User: What surface of CtsR, a transcriptional regulator from Proteinivoraceae, does this nanobody cover?

The target sequence, possibly a single domain, is: MSSLSNQIEKYIKSLLKMSSNNQVVIKRNELAFILSCVPSQINYVLQTRFTPERGFKVESQRGGGGYIRITKITPSAEETMRYLSDMLEKGISYNQCKDLVLRLQDEGIFTKREGKILIEITKAEVLGIPLPLRDRIRAEILKNALTSVIE

The starting nanobody is: QVQLQESGGGLVQPGGSLRLSCSASGSDFTANLFGWYRQALGKQRELVANITKSGEADYIDSVKGRFTISRDNAKNMVYLQMNSLKPEDTAVYFCNAVNQDVGDEPMLTFYWGQGTQVTVSS

In silico complex, binder last:
Amino acid sequence: MSSLSNQIEKYIKSLLKMSSNNQVVIKRNELAFILSCVPSQINYVLQTRFTPERGFKVESQRGGGGYIRITKITPSAEETMRYLSDMLEKGISYNQCKDLVLRLQDEGIFTKREGKILIEITKAEVLGIPLPLRDRIRAEILKNALTSVIE
Amino acid sequence: QVQLQESGGGLVQPGGSLRLSCSASGSDFTANLFGWYRQALGKQRELVANITKSGEADYIDSVKGRFTISRDNAKNMVYLQMNSLKPEDTAVYFCNAVNQDVGDEPMLTFYWGQGTQVTVSS
């Protein structure tokens, strides 16, 4: 993990913190200029660290000036339930699950104790089954966990 | 139009201190984010520190513990206190301000100062 990727992530998060709408729009080339990096390094950070599971939505447009719109999202419990329902067939990776649990913990939907339990019990070595079924069961576990605490 | 003016650069011996100042002028301007950048001769410009309107500051690793960024929102000023200066800190230091447009589109506008030279040599 390069320190440049950490600097890019930290800077983008600083921009979001200053925003009144939890959203920033910036040209990719301008961001690259400010951070003294190439656009591919920015794309990598956006793809790997600004995911919906981490609470971000990234929209980018090639050719139309190269704008990037980054939104800090706080989906409702209902929206999160719909996401998990859609993932029952595709499955959710351990890293996606961990990111989502930590986000829901930060939002106060899961307690720290609940989040810690969910992170441990959804590990690949605990589930002990092969892909793709392992990821599908992980999604099912997380959906049922969320249903239990909303009610 | 927003204009940034840096001051406080100069020549200093290793181990010395300098305090950079940057004033932002413009009607009703309050920067959402202030930053200090530096560019050494023959090198790319790099971020040094930034600070949000609420006072949250971040630094690159090479200056942590030696540099302190601060701001005075009432005066629309940002400062960089540089202690324990090293020859590798020699660079032109630029003030940067970031503002977000009011309205439905949160477009960012970036403002840059002209730079102030900091030279650390024995």
């Amino acid at each position: 993990m390069s320190s440049l990727s950490n600097q890019i992530e930290k800077y983008i998060k600083s921009l979001l913190k200053m925003s009144s709408n939890n959203q920033v729009v910036i040209k990719r080339n301008e961001l690259a200029f400010i951070l003294s990096c190439v656009p591919s390094q920015i794309n990598y950070v956006l793809q790997t660290r600004f995911t919906p599971e981490r609470g971000f939505k990234v929209e980018s447009q090639r050719g139309g000036g190269g704008y990037i719109r980054i939104t800090k999202i706080t989906p409702s419990a209902e929206e999160t339930m719909r996401y998990l329902s859609d993932m029952l067939e595709k499955g959710i990776s351990y890293n996606q699950c961990k990111d989502l649990v930590l986000r829901l913990q930060d939002e106060g939907i899961f307690t720290k104790r609940e989040g810690k339990i969910l992170i441990e019990i959804t590990k690949a070595e605990v589930l002990g089954i092969p892909l793709p079924l392992r990821d599908r069961i992980r999604a099912e576990i997380l959906k049922n966990a969320l249903t239990s605490v909303i009610e | 139009q927003v204009q940034l003016q840096e001051s406080g650069g100069g020549l200093v011996q290793p181990g010395g201190s300098l305090r950079l100042s940057c004033s932002a002028s413009g009607s009703d301007f309050t920067a959402n984010l202030f930053g200090w950048y530096r560019q050494a001769l023959g090198k790319q410009r790099e971020l040094v520190a930034n600070i949000t309107k609420s006072g949250e500051a971040d630094y690159i690793d090479s200056v942590k513990g030696r540099f302190t960024i601060s701001r005075d929102n009432a005066k629309n000023m940002v400062y960089l206190q540089m202690n324990s200066l090293k020859p590798e800190d020699t660079a032109v230091y630029f003030c940067n301000a970031v503002n977000q447009d009011v309205g439905d589109e949160p477009m960012l506008t970036f403002y840059w100062g002209q730079g102030t030279q900091v030279t650390v040599s024995s």

Advisor: It covers a target helix bearing Lys10, Ser14, Leu15, Lys17 and Met18, a strand running from Gln23 to Ile26, and another helix bearing Glu30, Phe33 and Ile34. Numbering is sequential along each chain, without an antibody scheme. All structures and outcomes here are computed, and none has been checked by experiment.

User: Gain, loss or no change from swapping the binder's Asn32 to Leu and Asp58 to Trp?

Advisor: Essentially no change is predicted. In CDR1, Leu32 gives up Asn32's contact with the target's Met18. In CDR2, Trp58 lies against the target's Gln7 and Lys10 but loses the hydrogen bond to Ser14, which the binder's Asn50 picks up. The starting sequence remains the working design.

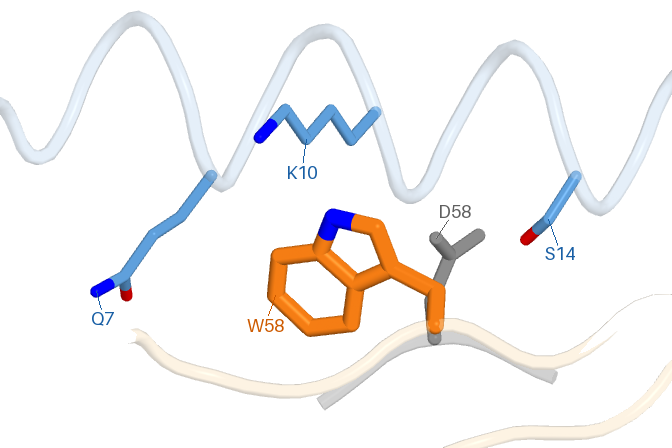
Asp58 to Trp is shown near Gln7, Lys10 and Ser14, with the old side chain gray, the new one orange and target residues blue. Here and below, any dashes link polar atoms that lie close in one sampled model; the text follows the consensus of the predictions, so the two can differ.

User: With Asp58 to Arg and Pro106 to Leu, does the binder become less sticky?

Advisor: Yes, much less sticky in the prediction, with no reliable placement on the target. Arg58 would bring positive charge toward the target's Lys10, while Leu106 removes a rigid CDR3 proline resting on the target's Gln23 and Val25. Either could be responsible, and both are dropped.

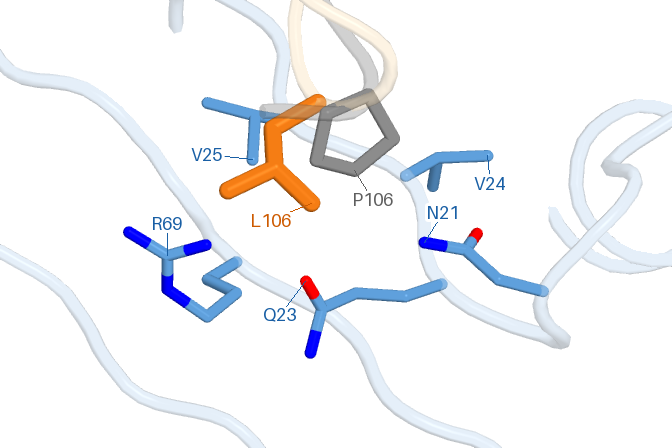
Pro106 to Leu is shown near the target's Gln23, Val24 and Val25.

User: Should Asn32 to Leu with Met107 to Pro be considered a gain-of-binding variant?

Advisor: No, it is predicted to lose binding, and its pose is uncertain. Met107 in CDR3 covers the target's Val25 and Tyr67. Proline would shorten that reach and constrain the backbone, though this candidate does not isolate its effect.

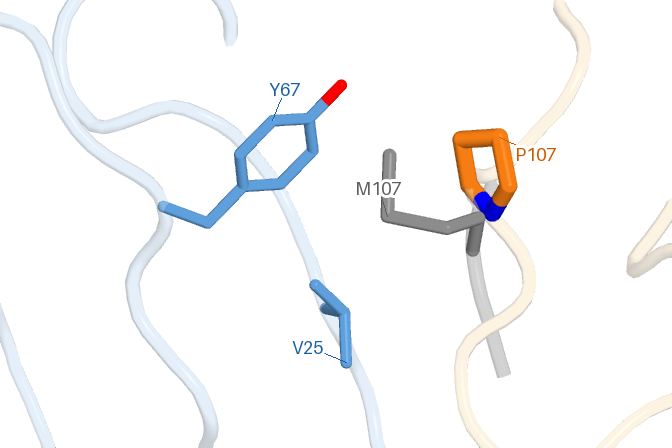
Met107 to Pro is shown beside the target's Val25 and Tyr67.

User: Gain, loss or no change from Gln100 to Tyr and Leu108 to Tyr, both in CDR3?

Advisor: A predicted loss. Tyr100 hydrogen-bonds to the target's Asn21 in place of Ser19 and the Gln23 backbone. Tyr108 finds backbone hydrogen bonds at the target's Leu15 and Ser19 but gives up Met18 and Ile26. The new polar contacts may not repay the lost nonpolar ones.

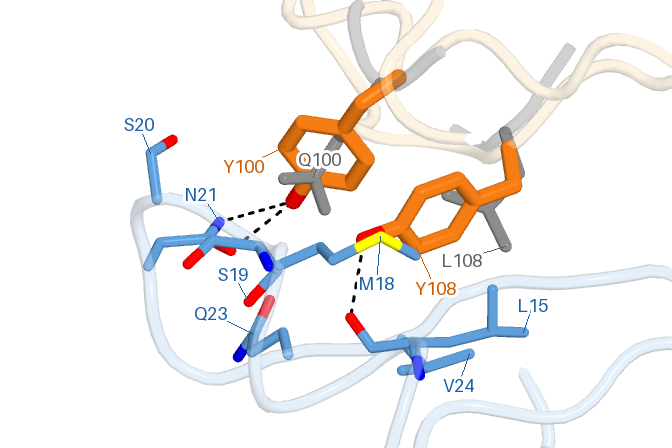
Gln100 to Tyr and Leu108 to Tyr are shown around the target's Leu15, Met18, Ser19 and Asn21.

User: Do Val98 to Trp and Gln100 to His make the binder less sticky?

Advisor: Yes, the predicted drop is large, and no dependable pose emerges. Val98 in CDR3 touches the target's Met18, where tryptophan may be too bulky. His100 may also fail to reproduce the glutamine's hydrogen bonds.

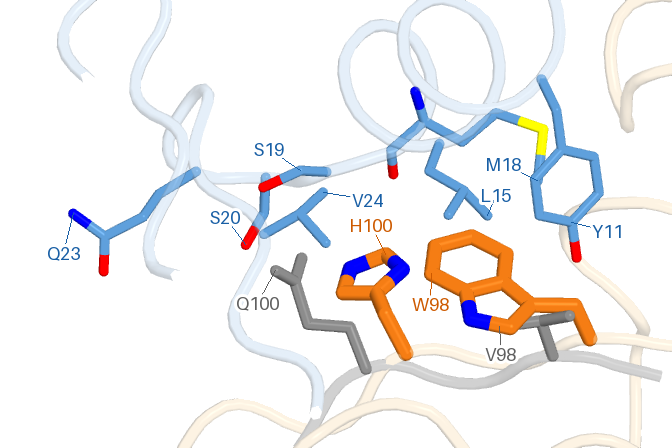
Val98 to Trp and Gln100 to His are shown near the target's Leu15, Met18 and Ser19.

User: Does Tyr59 to Phe with Val98 to Leu count as a gain of binding?

Advisor: No, predicted binding falls, and the placement is unreliable. Tyr59 in CDR2 only grazes the target's Lys10, which makes the larger side chain beside Met18 the likelier suspect, although the pair cannot settle that.

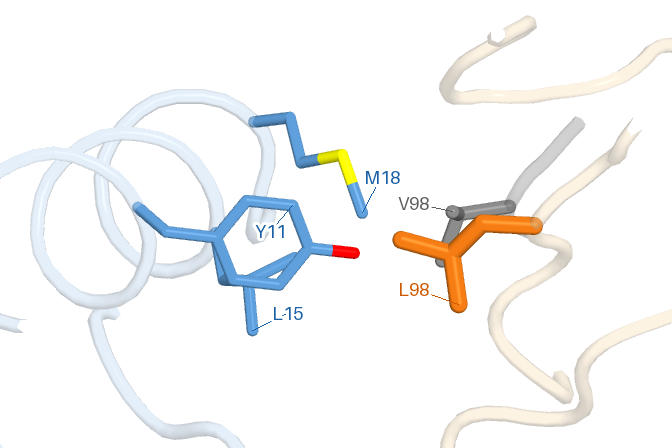
Val98 to Leu is shown near the target's Tyr11, Leu15 and Met18.

User: Gain, loss or no change from Leu108 to Val?

Advisor: No real change is predicted, so it is not kept. Valine loses the target's Leu15 but retains Met18, Val24, Ile26 and the backbone hydrogen bond with Val25. A smaller nonpolar side chain appears sufficient.

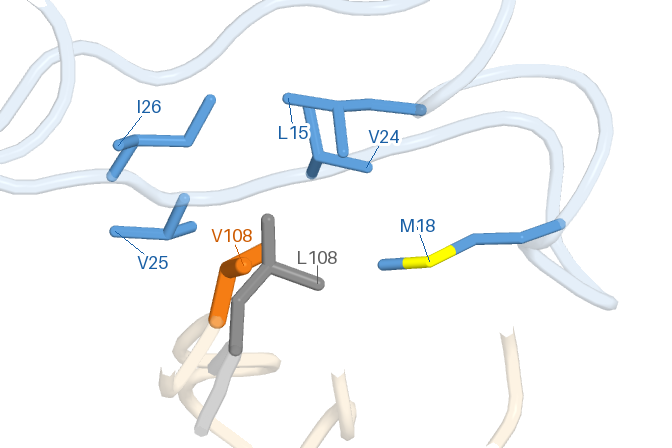
Leu108 to Val is shown among the target's Leu15, Met18, Val24, Val25 and Ile26.

User: Is the binder less sticky with Leu33 to Ile?

Advisor: No, it is modelled as about equally sticky. This CDR1 side chain shifts from the target's Met18 to Tyr11 and Leu15, trading one hydrophobic contact surface for another. The working design keeps leucine.

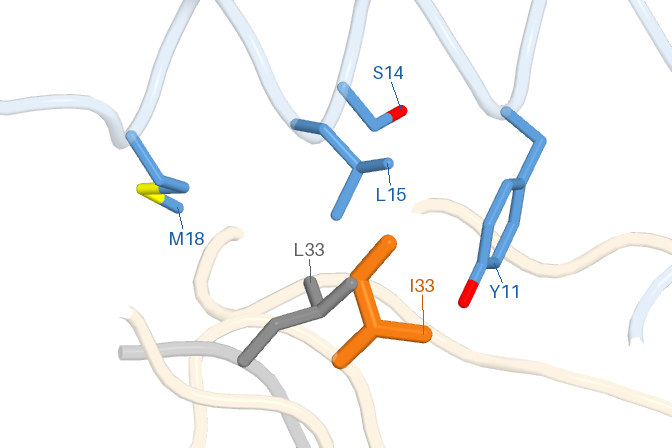
Leu33 to Ile is shown near the target's Tyr11, Leu15 and Met18.

User: Should Val98 to Leu alone be considered a gain-of-binding variant?

Advisor: No, it is expected to lose binding, again without a trustworthy pose. This swap therefore hurts even without Phe59. Every candidate enlarging position 98 has fared worse, suggesting little room beside the target's Met18.

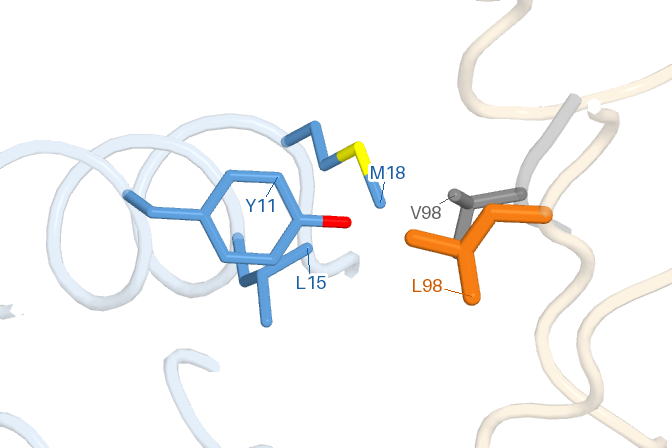
Val98 to Leu alone is shown beside the target's Tyr11, Leu15 and Met18.

User: Gain, loss or no change from Leu33 to Arg?

Advisor: A large predicted loss, with no convincing pose. A long, charged side chain probably suits the nonpolar surroundings of the target's Met18 poorly, whereas isoleucine is tolerated.

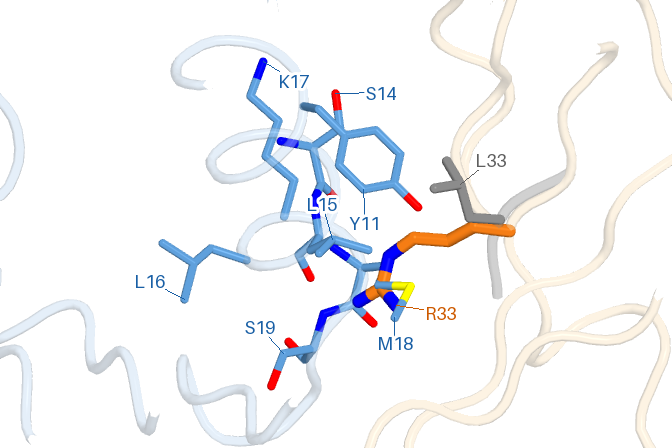
Leu33 to Arg, laid onto the earlier design's pose, is shown near the target's Tyr11, Leu15 and Met18.

User: Does the binder become less sticky with Asn50 to Tyr?

Advisor: No, it is predicted to become stickier. Asn50 in CDR2 only brushes the target's Tyr11 and Ser14, whereas tyrosine lies against both and hydrogen-bonds to Ser14. The ring plausibly fills a gap while supplying a polar partner. The binder's Leu33 now meets Tyr11, and framework contacts shift toward the target's Ile34. This becomes the working design.

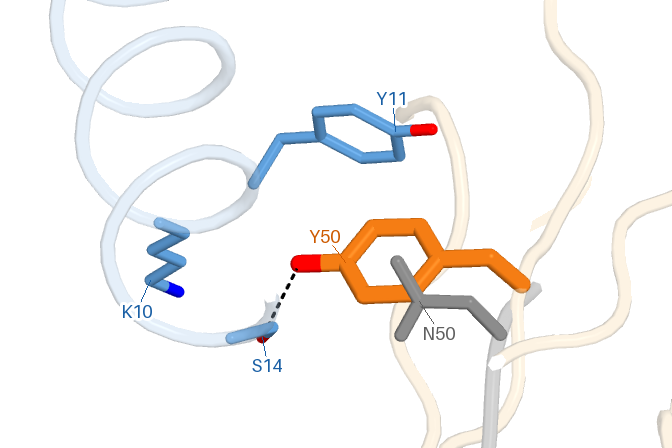
Asn50 to Tyr is shown beside the target's Lys10, Tyr11 and Ser14.

User: Is Glu105 to Gly a gain-of-binding variant?

Advisor: No, predicted binding is neutral. CDR3 loses its salt bridge with the target's Arg69, while the binder's Pro106 gains a backbone hydrogen bond with Val25, perhaps compensating. Glutamate stays.

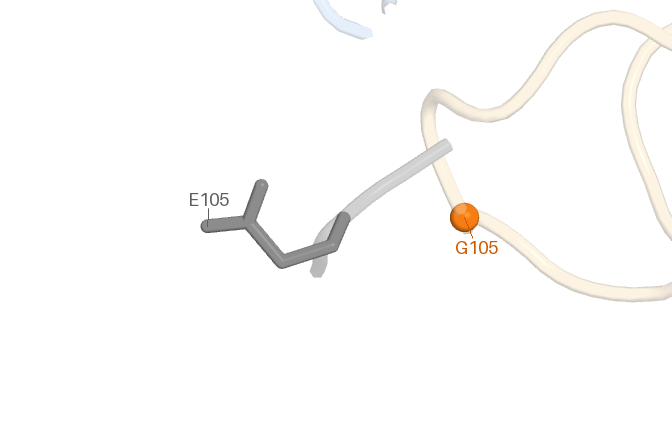
Glu105 to Gly is shown with the old binder laid onto the new pose and no target residue close enough to draw.

User: Gain, loss or no change from Leu33 to Ile with Phe110 to Tyr?

Advisor: A computed loss. Ile33 adds the target's Leu15 and Met18 to its Tyr11 contact, but Tyr110 in CDR3 leaves Ile26 for Glu30 while keeping Ile34. The binder's Tyr50 loses its hydrogen bond to Ser14, and Leu108 its backbone bond to Val25. Suspicion falls on the added hydroxyl, though Ile33 was neutral only in the earlier background.

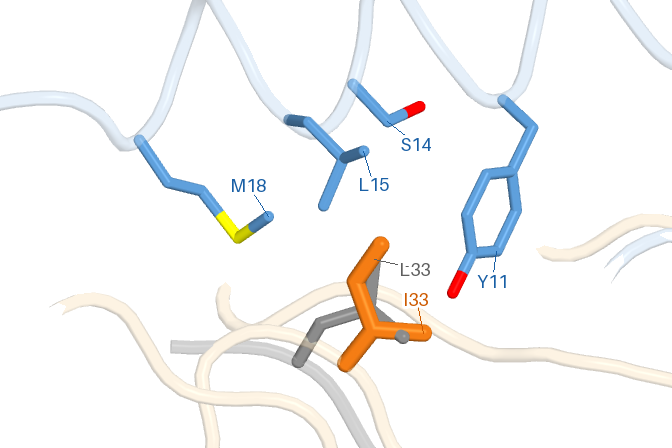
Leu33 to Ile is shown near the target's Tyr11, Ser14, Leu15 and Met18.

User: Does Glu105 to Ala leave the binder less sticky?

Advisor: No, about equally sticky by prediction, and it is set aside. As with glycine, the bridge to the target's Arg69 disappears and the binder's Pro106 bonds to the Val25 backbone. The salt bridge appears dispensable.

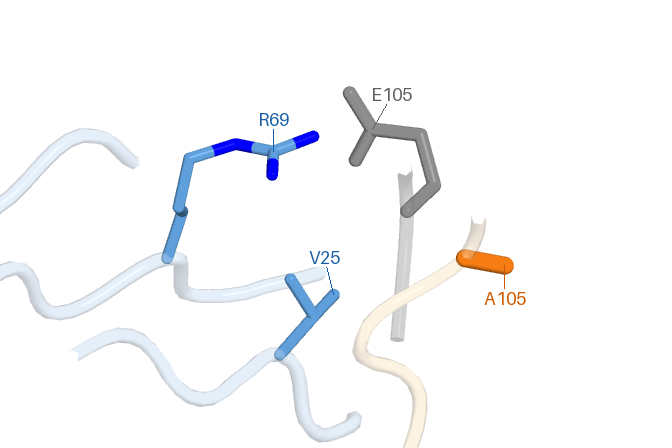
Glu105 to Ala is shown near the target's Val25 and Arg69.

User: With Tyr50 in place, should Leu33 to Arg be considered a gain of binding?

Advisor: No, predicted binding drops sharply, and the pose is again unresolved. Leucine now rests against the target's Tyr11, and charge seems unwelcome here in either background.

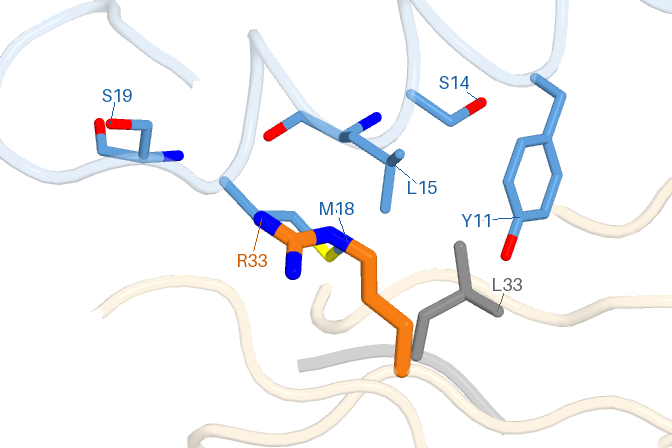
Leu33 to Arg, laid onto the earlier design's pose, is shown near the target's Tyr11, Ser14 and Met18.

User: Gain, loss or no change from Tyr50 to Met and Glu56 to Tyr?

Advisor: A predicted loss. Met50 still touches the target's Tyr11 and Ser14 but lacks the hydrogen bond. Tyr56, also in CDR2, trades a salt bridge with the target's Lys17 for glancing contact. Either missing interaction could matter.

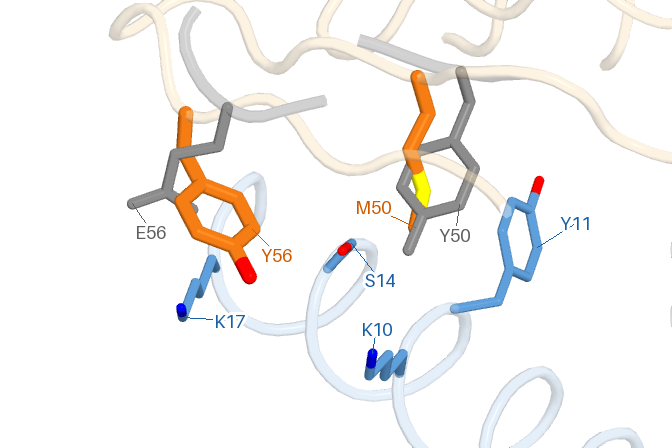
Tyr50 to Met and Glu56 to Tyr are shown near the target's Tyr11, Ser14 and Lys17.

User: Is the binder less sticky with Gln100 to Ile?

Advisor: No, it is modelled as stickier. Isoleucine gives up the hydrogen bonds to the target's Ser19 and Gln23 and nestles against Leu15, Met18, Ser19 and Val24, taking over Leu15 from the binder's Leu108. The backbones of the binder's Gly103 and Asp104 gain hydrogen bonds to Asn21 and Arg69, respectively. Covering this largely nonpolar patch seems worth more than glutamine's bonds, and Ile100 joins the working design.

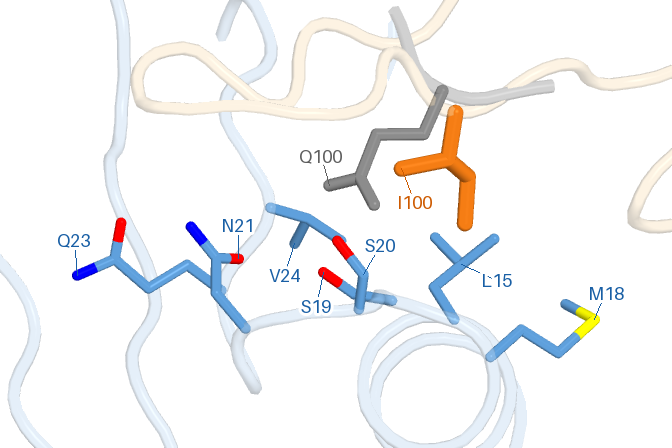
Gln100 to Ile is shown among the target's Leu15, Met18, Ser19 and Val24.

User: Should Asp104 to Pro with Leu108 to Val be considered a gain-of-binding variant?

Advisor: Yes, it is predicted to gain binding, and both swaps are kept. Pro104 loses the backbone hydrogen bond to the target's Arg69 and only skims the surface. Val108 preserves leucine's contacts with the target's Val24, Val25 and Ile26. These contacts do not explain the gain. Proline may stiffen CDR3, but neither swap is isolated in this background.

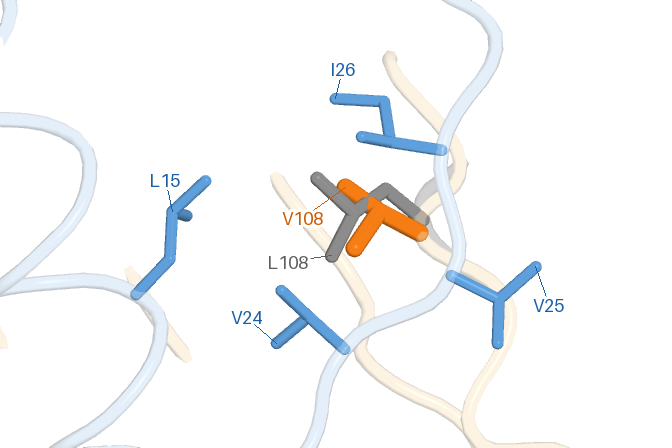
Leu108 to Val is shown near the target's Leu15, Val24, Val25 and Ile26.

User: Which design is best overall, and what does this target want?

Advisor: The best combines Asn50 to Tyr, Gln100 to Ile, Asp104 to Pro and Leu108 to Val. Its predicted binding is far better than the start's, with a confidently modelled interface.

Its sequence is: QVQLQESGGGLVQPGGSLRLSCSASGSDFTANLFGWYRQALGKQRELVAYITKSGEADYIDSVKGRFTISRDNAKNMVYLQMNSLKPEDTAVYFCNAVNIDVGPEPMVTFYWGQGTQVTVSS

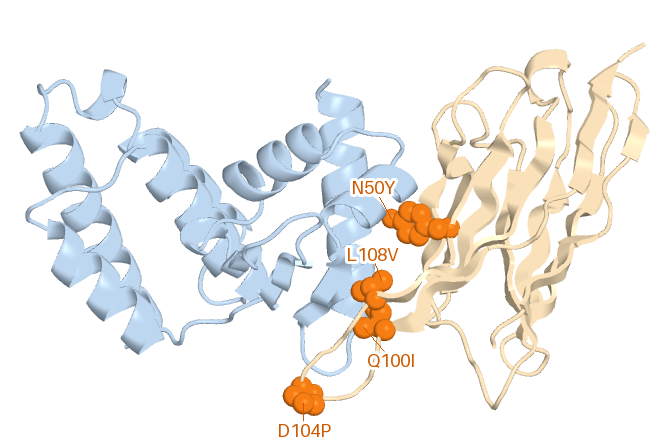
The whole final complex shows the target in pale blue, the binder in pale orange and the changed side chains as orange spheres.

The predictions favor a nonpolar CDR3 along the target's strand. That means Ile100 against Leu15, Met18 and Val24, a compact aliphatic residue at 108 with its backbone bonded to Val25, and Phe110 over Ile26 and Ile34. The binder's Pro106 and Met107 cover Val25, and Pro104 is favored in combination with Val108.

Against the target's first helix, they favor Tyr50, offering a ring to Tyr11 and a hydroxyl to Ser14, and an aliphatic residue at 33. The binder's Glu56 and Asp58 complement the target's Lys17 and Lys10, although their separate worth is untested, while Glu105 is replaceable.

The predictions argue against arginine at binder position 33 and against enlarging Val98. Less certainly, because these came in pairs, they also disfavor Arg58, rings at 100 or 108, Tyr110, and replacing Pro106 or Met107.